The target is 2-amino-4-hydroxy-6-hydroxymethyldihydropteridine diphosphokinase.

Target sequence: MGVASRRITHLSLGSNLGDREANIRAAVDQLSTELRILQVSSIYETAPLGVVDQPQFFNIALEAETILPPLGLLTRLKEIEEQLGREPSYHWGPRVIDIDIILFGRLHQDTAELVIPHAAMMRRAFVLVPLVEIAPNEVHPVIGLSVSRLLDDVSGRETVRKVKRY

Starting minibinder: QESESEKRRRFRIYVERLAAKGAKDNPDFSIEDFAKLFDPNSGYAKADDAAFSEEEREIALKVLDELEQ

Computed backbone of the complex, before any changes:
């Protein structure tokens, strides 16, 4: 009997440094070596949080199957971020690539090591807009609302616009 | 510029709207489960990029308590 089971996860990827599309595609290519990529949203452009003068982010959402447990996935995501962002800024600034776990099936977990669903997802239009394209009916396991219902009440939706299909 | 009073009112309405939608859409919805997102001791409050400020969490818990009456 196999111990590892396949789980569905939803990730948010963002880049606001260099060739933003190339950075995102490189991250997806790296993810595909361990995950089965099922869907990738269009590429959206959004304003960065907290810093007005930074380049705008490209953001996507993706859906994948994984046999990795949540902490194993987190570890792998951090490795990919490091590999692609070989020379990170010494202070908060442009990011080569950010990869966040948004949902891990219906799992809810609030530990020091990892919080699932993502703690900020319900307030972030740049997470919800790409995610609704590929997973409108996925449910936030704590509140029981779908992604599309969360999007109805999020502020800043007008600042997130589709740039191109993936 | 929006005053602090206006910001607090807008956030209260936001919490009320989400609770109403949860109750309408989810037959298992409970105020208690929703309130977990605002618990100051939860991982949701302690995350590096937490969604809600301490004041917002306090407002939300008060709103949810009032709705549970």
């Amino acid at each position: 009997m196999g111990v590892a089971s396949r789980r569905i996860t939803h990730l948010s990827l963002g880049s606001n440094l260099g060739d933003r599309e190339a950075n995102i595609r490189a991250a997806v290519d790296q993810l595909s070596t361990e995950l089965r990529i099922l869907q990738v949203s269009s590429i959206y452009e959004t304003a960065p949080l907290g810093v007005v003068d930074q380049p705008q982010f490209f953001n996507i959402a993706l859906e994948a199957e994984t046999i990795l447990p949540p902490l194993g996935l987190l570890t792998r995501l951090k490795e990919i971020e490091e590999q692609l962002g070989r020379e990170p800024s010494y202070h908060w600034g442009p990011r080569v690539i950010d990869i966040d776990i948004i949902l891990f099936g219906r799992l809810h977990q609030d530990t020091a090591e990892l919080v699932i669903p993502h703690a900020a997802m319900m307030r972030r239009a740049f997470v919800l807009v790409p995610l609704v394209e590929i997973a409108p009916n996925e449910v936030h396991p704590v509140i029981g609302l779908s992604v599309s219902r969360l999007l109805d009440d999020v502020s800043g939706r007008e600042t997130v616009r589709k740039v191109k299909r993936y | 510029q929006e005053s602090e009073s206006e910001k607090r009112r807008r956030f209260r309405i936001y919490v009320e709207r989400l609770a109403a939608k949860g109750a309408k859409d989810n037959p298992d919805f409970s105020i208690e489960d929703f309130a977990k997102l605002f618990d100051p001791n939860s991982g949701y409050a302690k995350a590096d990029d937490a969604a809600f400020s301490e004041e917002e969490r306090e407002i939300a818990l008060k709103v949810l308590d009032e709705l549970e009456q």

All structures here are computed models, and every effect on binding is predicted from them rather than measured.

The first design changes the binder's asparagine 26 to leucine, alanine 47 to leucine and alanine 51 to valine. Predicted binding is greatly reduced. In the parent, Asn26 rests on target Gly144, Ala47 grazes target Ala119, and the loop residue Ala51 fits against target Ala120 and Arg123. The larger side chains may not fit, but the variant has no reliable pose to show which is responsible. The starting sequence remains the parent.

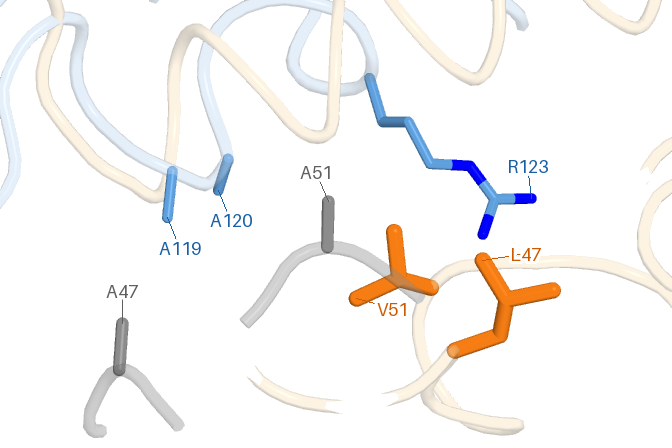
Alanine 51 to valine and alanine 47 to leucine, overlaid on the parent's pose near Ala119, Ala120 and Arg123, with old side chains gray, new ones orange and target residues blue. Dashes in these pictures mark polar contacts in a single prediction; only those that persist from model to model count as bonds in the text.

Next come arginine 17 to serine, glycine 43 to asparagine and alanine 47 to serine. This design is a better predicted binder and becomes the parent. In helix 3, Gly43 offers only a backbone hydrogen bond to target Asp110; Asn43 adds hydrogen bonding to that residue's side chain and backbone, and packs against it and Thr111. In helix 1, Ser17 replaces a salt bridge to target Asp153 with a hydrogen bond, while Ser47 stays marginal. Asn43 offers a plausible explanation, though its share is not isolated.

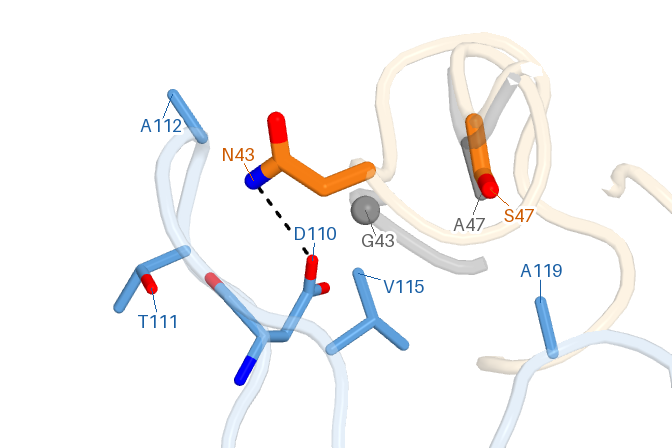
Glycine 43 to asparagine and alanine 47 to serine, with target Asp110, Thr111 and Ala119.

With lysine 21 to asparagine and aspartate 49 to glutamine, the design is predicted to bind more weakly. Asn21 hydrogen bonds to target Asp153 where lysine forms a salt bridge, and Gln49 gives up the loop's salt bridge to target Arg124 and hydrogen bond to His118. Lost charge pairing at either position could account for the drop.

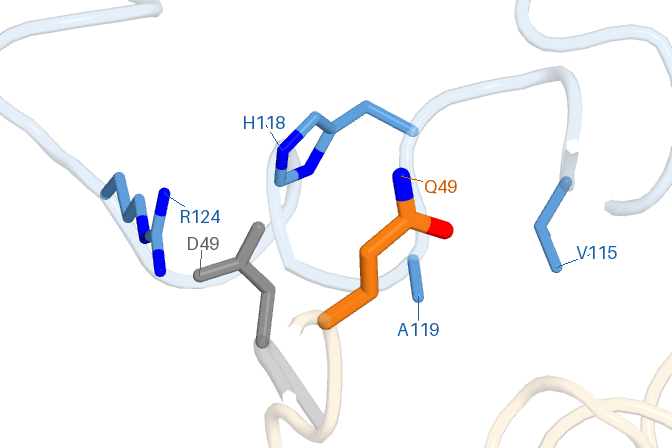
Aspartate 49 to glutamine beside target His118, Ala119 and Arg124.

Changing phenylalanine 29 to isoleucine leaves predicted binding essentially unchanged. Both loop side chains only brush the target around Ile143, so little seems to be at stake. Binder Asn26 gains a hydrogen bond to the backbone of target Gly144 without evident benefit, and the parent is kept.

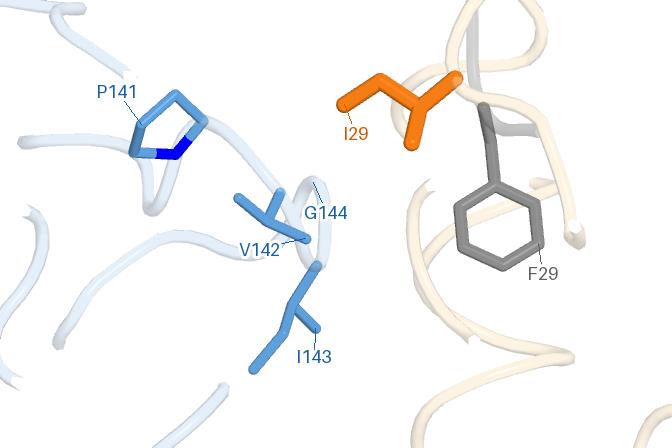
Phenylalanine 29 to isoleucine near the target loop from Pro141 to Gly144.

Aspartate 25 to alanine, in helix 1, has a roughly neutral predicted effect and is not adopted. Alanine gives up the salt bridge to target Arg149 and most of the contact with Leu145. That ion pair appears dispensable, perhaps because water competes well for such charges.

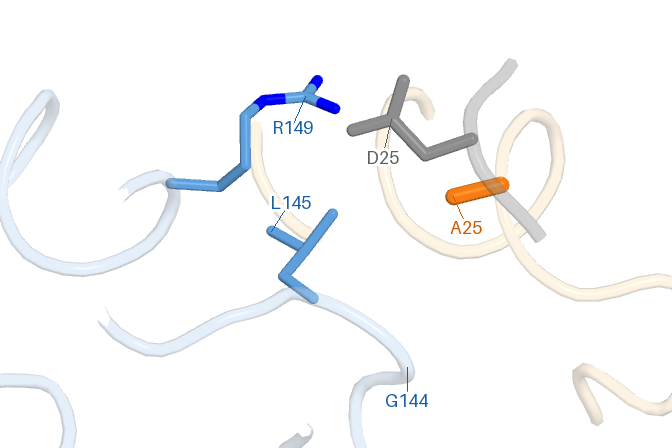
Aspartate 25 to alanine, with target Gly144, Leu145 and Arg149.

The design carrying tyrosine 14 to phenylalanine outperforms the parent in silico and replaces it. On helix 1, Tyr14 lies against target Asp153, whereas Phe14 also reaches Met122 and Arg123. Binder Leu18 and Leu37 now meet target Met122 too, and binder Asp48 pairs with target Arg124, although some contacts elsewhere lapse. Removing the hydroxyl probably lets the ring settle into a nonpolar cluster around the methionine.

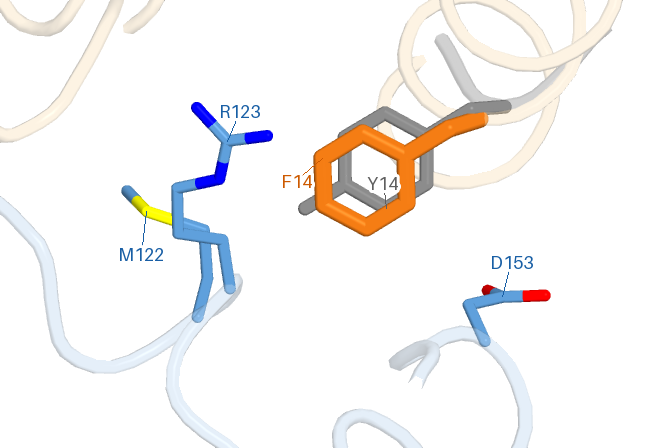
Tyrosine 14 to phenylalanine among target Met122, Arg123 and Asp153.

In helix 2, lysine 36 to arginine is combined with leucine 37 to phenylalanine. Predicted binding is improved, and both are carried forward. Leu37 touches target Met122 and Ile143; Phe37 spreads across Pro117, Ala119, Met122, His140 and Val142, a largely nonpolar surface suited to a broad ring. Arg36 loses the lysine's salt bridge to target Asp110. The contacts suggest a gain from packing, but neither mutation is tested alone.

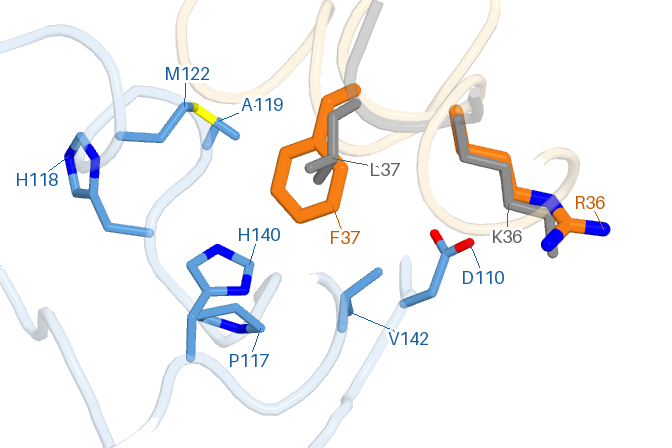
Leucine 37 to phenylalanine and lysine 36 to arginine, with target Asp110, Pro117, Met122, His140 and Val142.

Phenylalanine 34 to tyrosine, also in helix 2, gives a comparable predicted binder. Either ring lies against target Ile143, and the added hydroxyl finds no partner on the target. The parent keeps its phenylalanine.

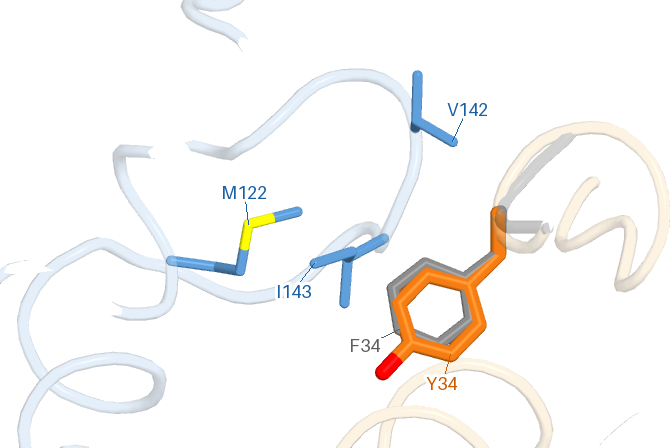
Phenylalanine 34 to tyrosine beside target Met122, Val142 and Ile143.

For lysine 21 to tyrosine with asparagine 43 to histidine, the predicted effect is negative. Tyr21 leans on target Leu145 and Arg149 but cannot form the salt bridge to Asp153, and binder Asp25 loses its pairing with Arg149. His43 reaches the backbone of target Ala112 while abandoning the hydrogen bonds to Asp110. The new contacts apparently do not repay the polar ones lost.

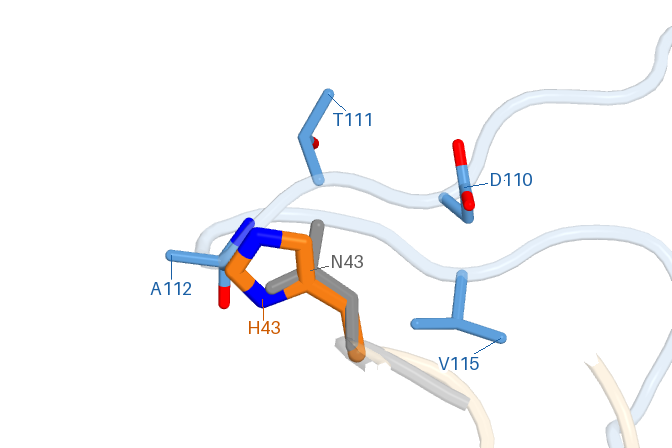
Asparagine 43 to histidine, with target Asp110, Thr111 and Ala112.

Another design combines asparagine 26 to glycine, phenylalanine 37 to arginine and asparagine 43 to tyrosine. It is a far poorer predicted binder and cannot be placed on the target with confidence. Judging from the parent, Arg37 would bring a charge onto the nonpolar patch around target Met122, Tyr43 would disturb the hydrogen bonds to target Asp110, and Gly26 would loosen a binder loop. Any of these could contribute.

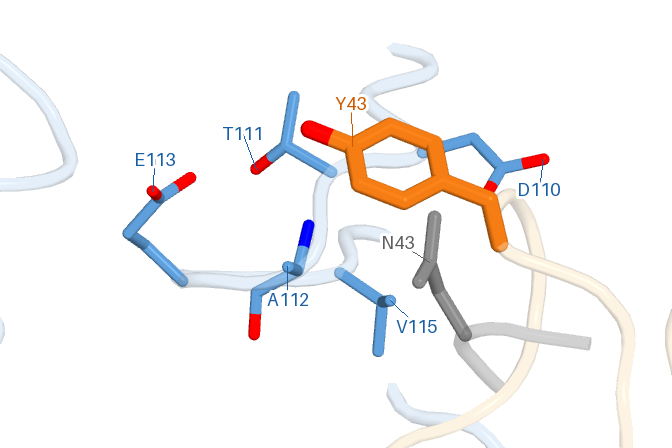
Asparagine 43 to tyrosine, overlaid on the parent's pose near target Asp110, Thr111 and Ala112.

Arginine 10 to lysine performs about as well as the parent in silico and is not retained. Arg10, in helix 1, hydrogen bonds to target Ser155, while the shorter lysine makes no lasting contact. That bond therefore seems to add little.

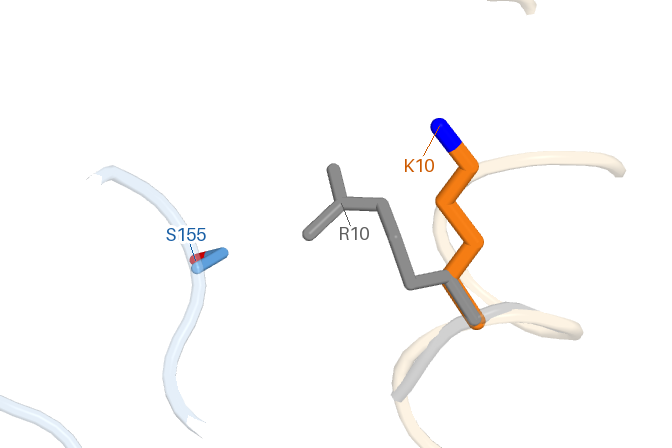
Arginine 10 to lysine near target Ser155.

When aspartate 25 to asparagine accompanies phenylalanine 34 to lysine, predicted binding is sharply reduced. No dependable pose emerges. Since alanine at 25 and tyrosine at 34 are each tolerated, suspicion falls on putting a charge where a ring covers target Ile143, though the pair does not prove it.

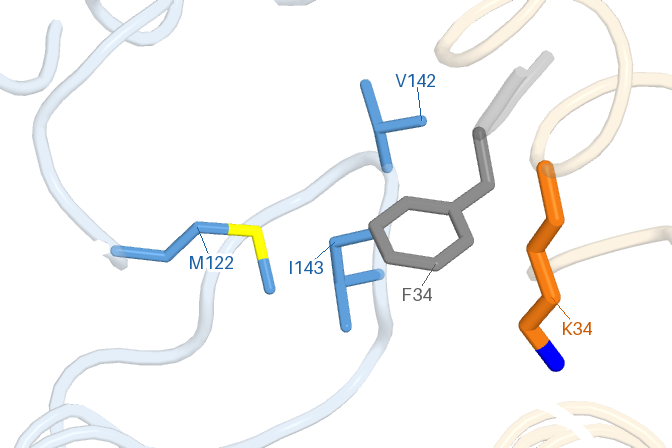
Phenylalanine 34 to lysine, with target Met122, Val142 and Ile143.

Phenylalanine 11 to tryptophan, leucine 18 to methionine and phenylalanine 52 to glutamate come together in a design predicted to bind much more weakly. Trp11 gains packing against target Arg123, and Glu52 forms a salt bridge with it. However, positions 18 and 52 both lose target Met122, with Met18 meeting Leu145 instead. Binder Phe34 and Phe38 take up contact with Met122, but the rearranged cluster is presumably a poor substitute.

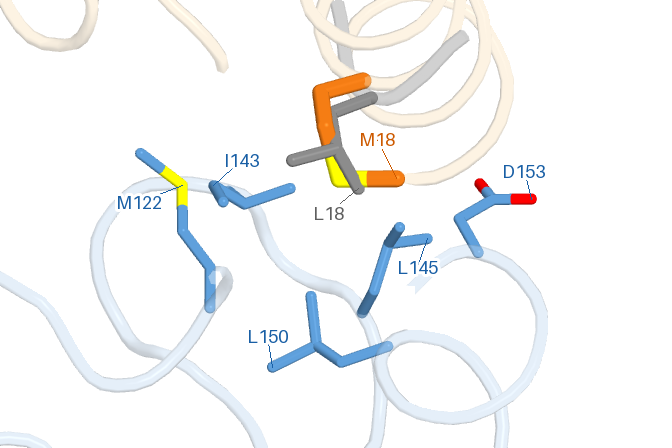
Leucine 18 to methionine among target Met122, Leu145, Leu150 and Asp153.

Pairing leucine 18 to methionine with phenylalanine 37 to tyrosine has a strongly negative predicted effect. Met18 again leaves target Met122, now for Leu145 and Leu150. Tyr37 hydrogen bonds to target His140 but no longer covers Pro117. The cost could come from the shift at 18, from a hydroxyl in a mostly nonpolar site, or from both.

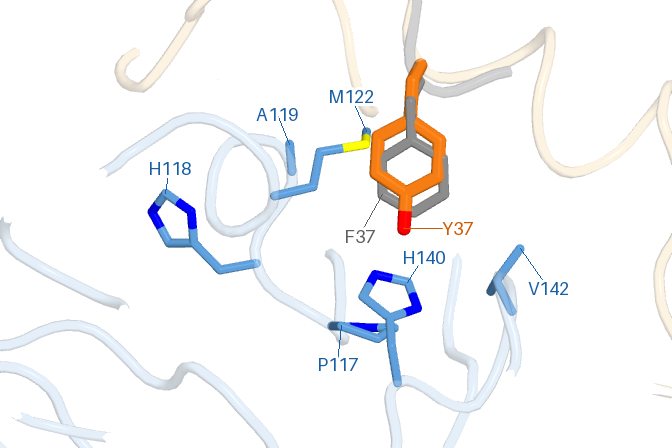
Phenylalanine 37 to tyrosine, with target Pro117, Met122, His140 and Val142.

On its own, leucine 18 to phenylalanine underperforms the parent in silico by a wide margin. Like methionine, the ring contacts target Leu145, Leu150 and Asp153 and loses Met122, which binder Phe34 picks up. Here the loss belongs to this helix 1 position alone. Leucine's compact, branched shape seems to fit in a way that longer or bulkier hydrophobic side chains do not, even when they touch more of the target.

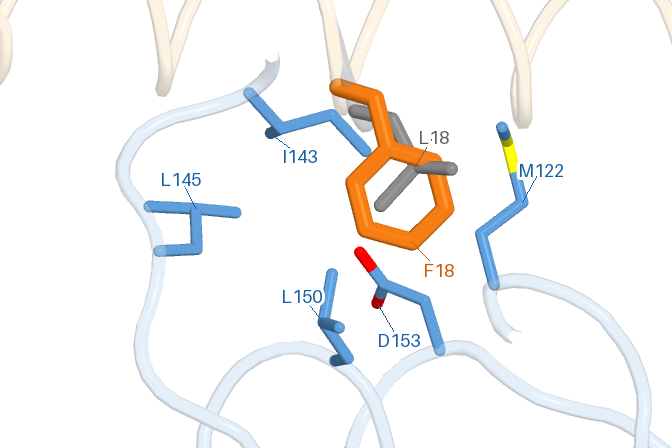
Leucine 18 to phenylalanine among target Met122, Leu145, Leu150 and Asp153.

Lysine 21 to tyrosine with alanine 51 to glycine gives a much poorer predicted binder. Tyr21 again exchanges the salt bridge to target Asp153 for packing against Arg149. Gly51 keeps its backbone hydrogen bond to target Arg123 but has no methyl group to rest on Ala120, and binder Asp48 loses target Arg124. A more flexible loop may be compounding the loss of the lysine.

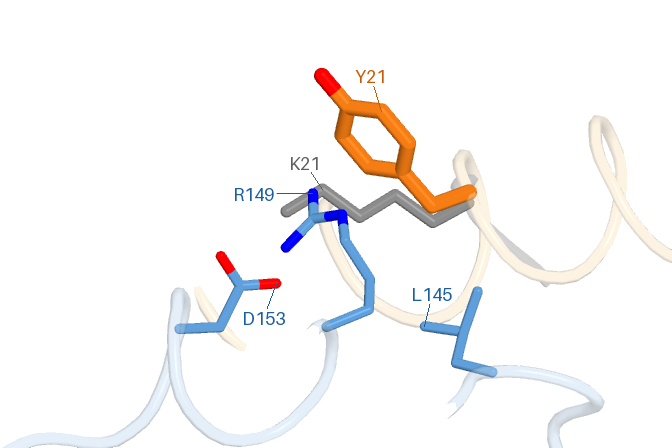
Lysine 21 to tyrosine beside target Leu145, Arg149 and Asp153.

The best design overall carries tyrosine 14 to phenylalanine, arginine 17 to serine, lysine 36 to arginine, leucine 37 to phenylalanine, glycine 43 to asparagine and alanine 47 to serine. It is a far better predicted binder than the starting design, and its interface is modelled with confidence.

Final sequence: QESESEKRRRFRIFVESLAAKGAKDNPDFSIEDFARFFDPNSNYAKSDDAAFSEEEREIALKVLDELEQ

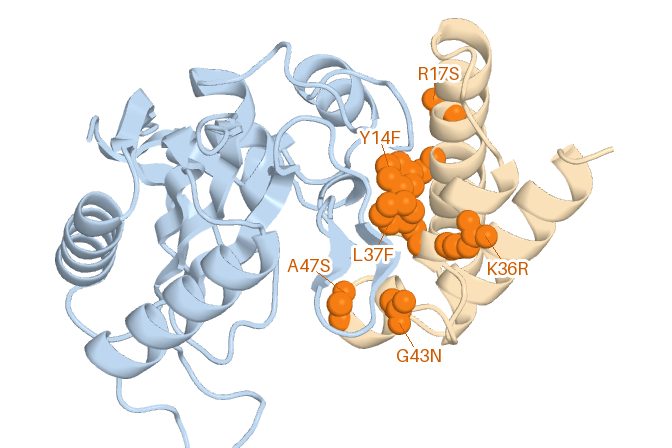
The whole final complex, with the target pale blue, the binder pale orange and the side chains that differ from the start as orange spheres.

The predictions favor a closely fitted nonpolar cluster around target Met122, built from binder Phe14, Leu18, Phe37 and Phe52. The clearest evidence is for phenylalanine over tyrosine at 14 and leucine over phenylalanine at 18; support for the rings at 37 and 52 comes from combined mutations. Beside the cluster, either phenylalanine or tyrosine at 34 can cover target Ile143.

Around that core, and again on evidence from combined mutations, the favored designs have asparagine at 43 to hydrogen bond with target Asp110, lysine at 21 to pair with target Asp153, a loop aspartate facing target Arg124, and alanine at 51 against target Ala120. The polar contacts of binder Arg10 and Asp25 appear optional. The predictions argue against putting charges at 34, 37 or 52, enlarging Leu18, changing the size of Ala51, or trading the polar contacts at 21 and 43 for extra packing.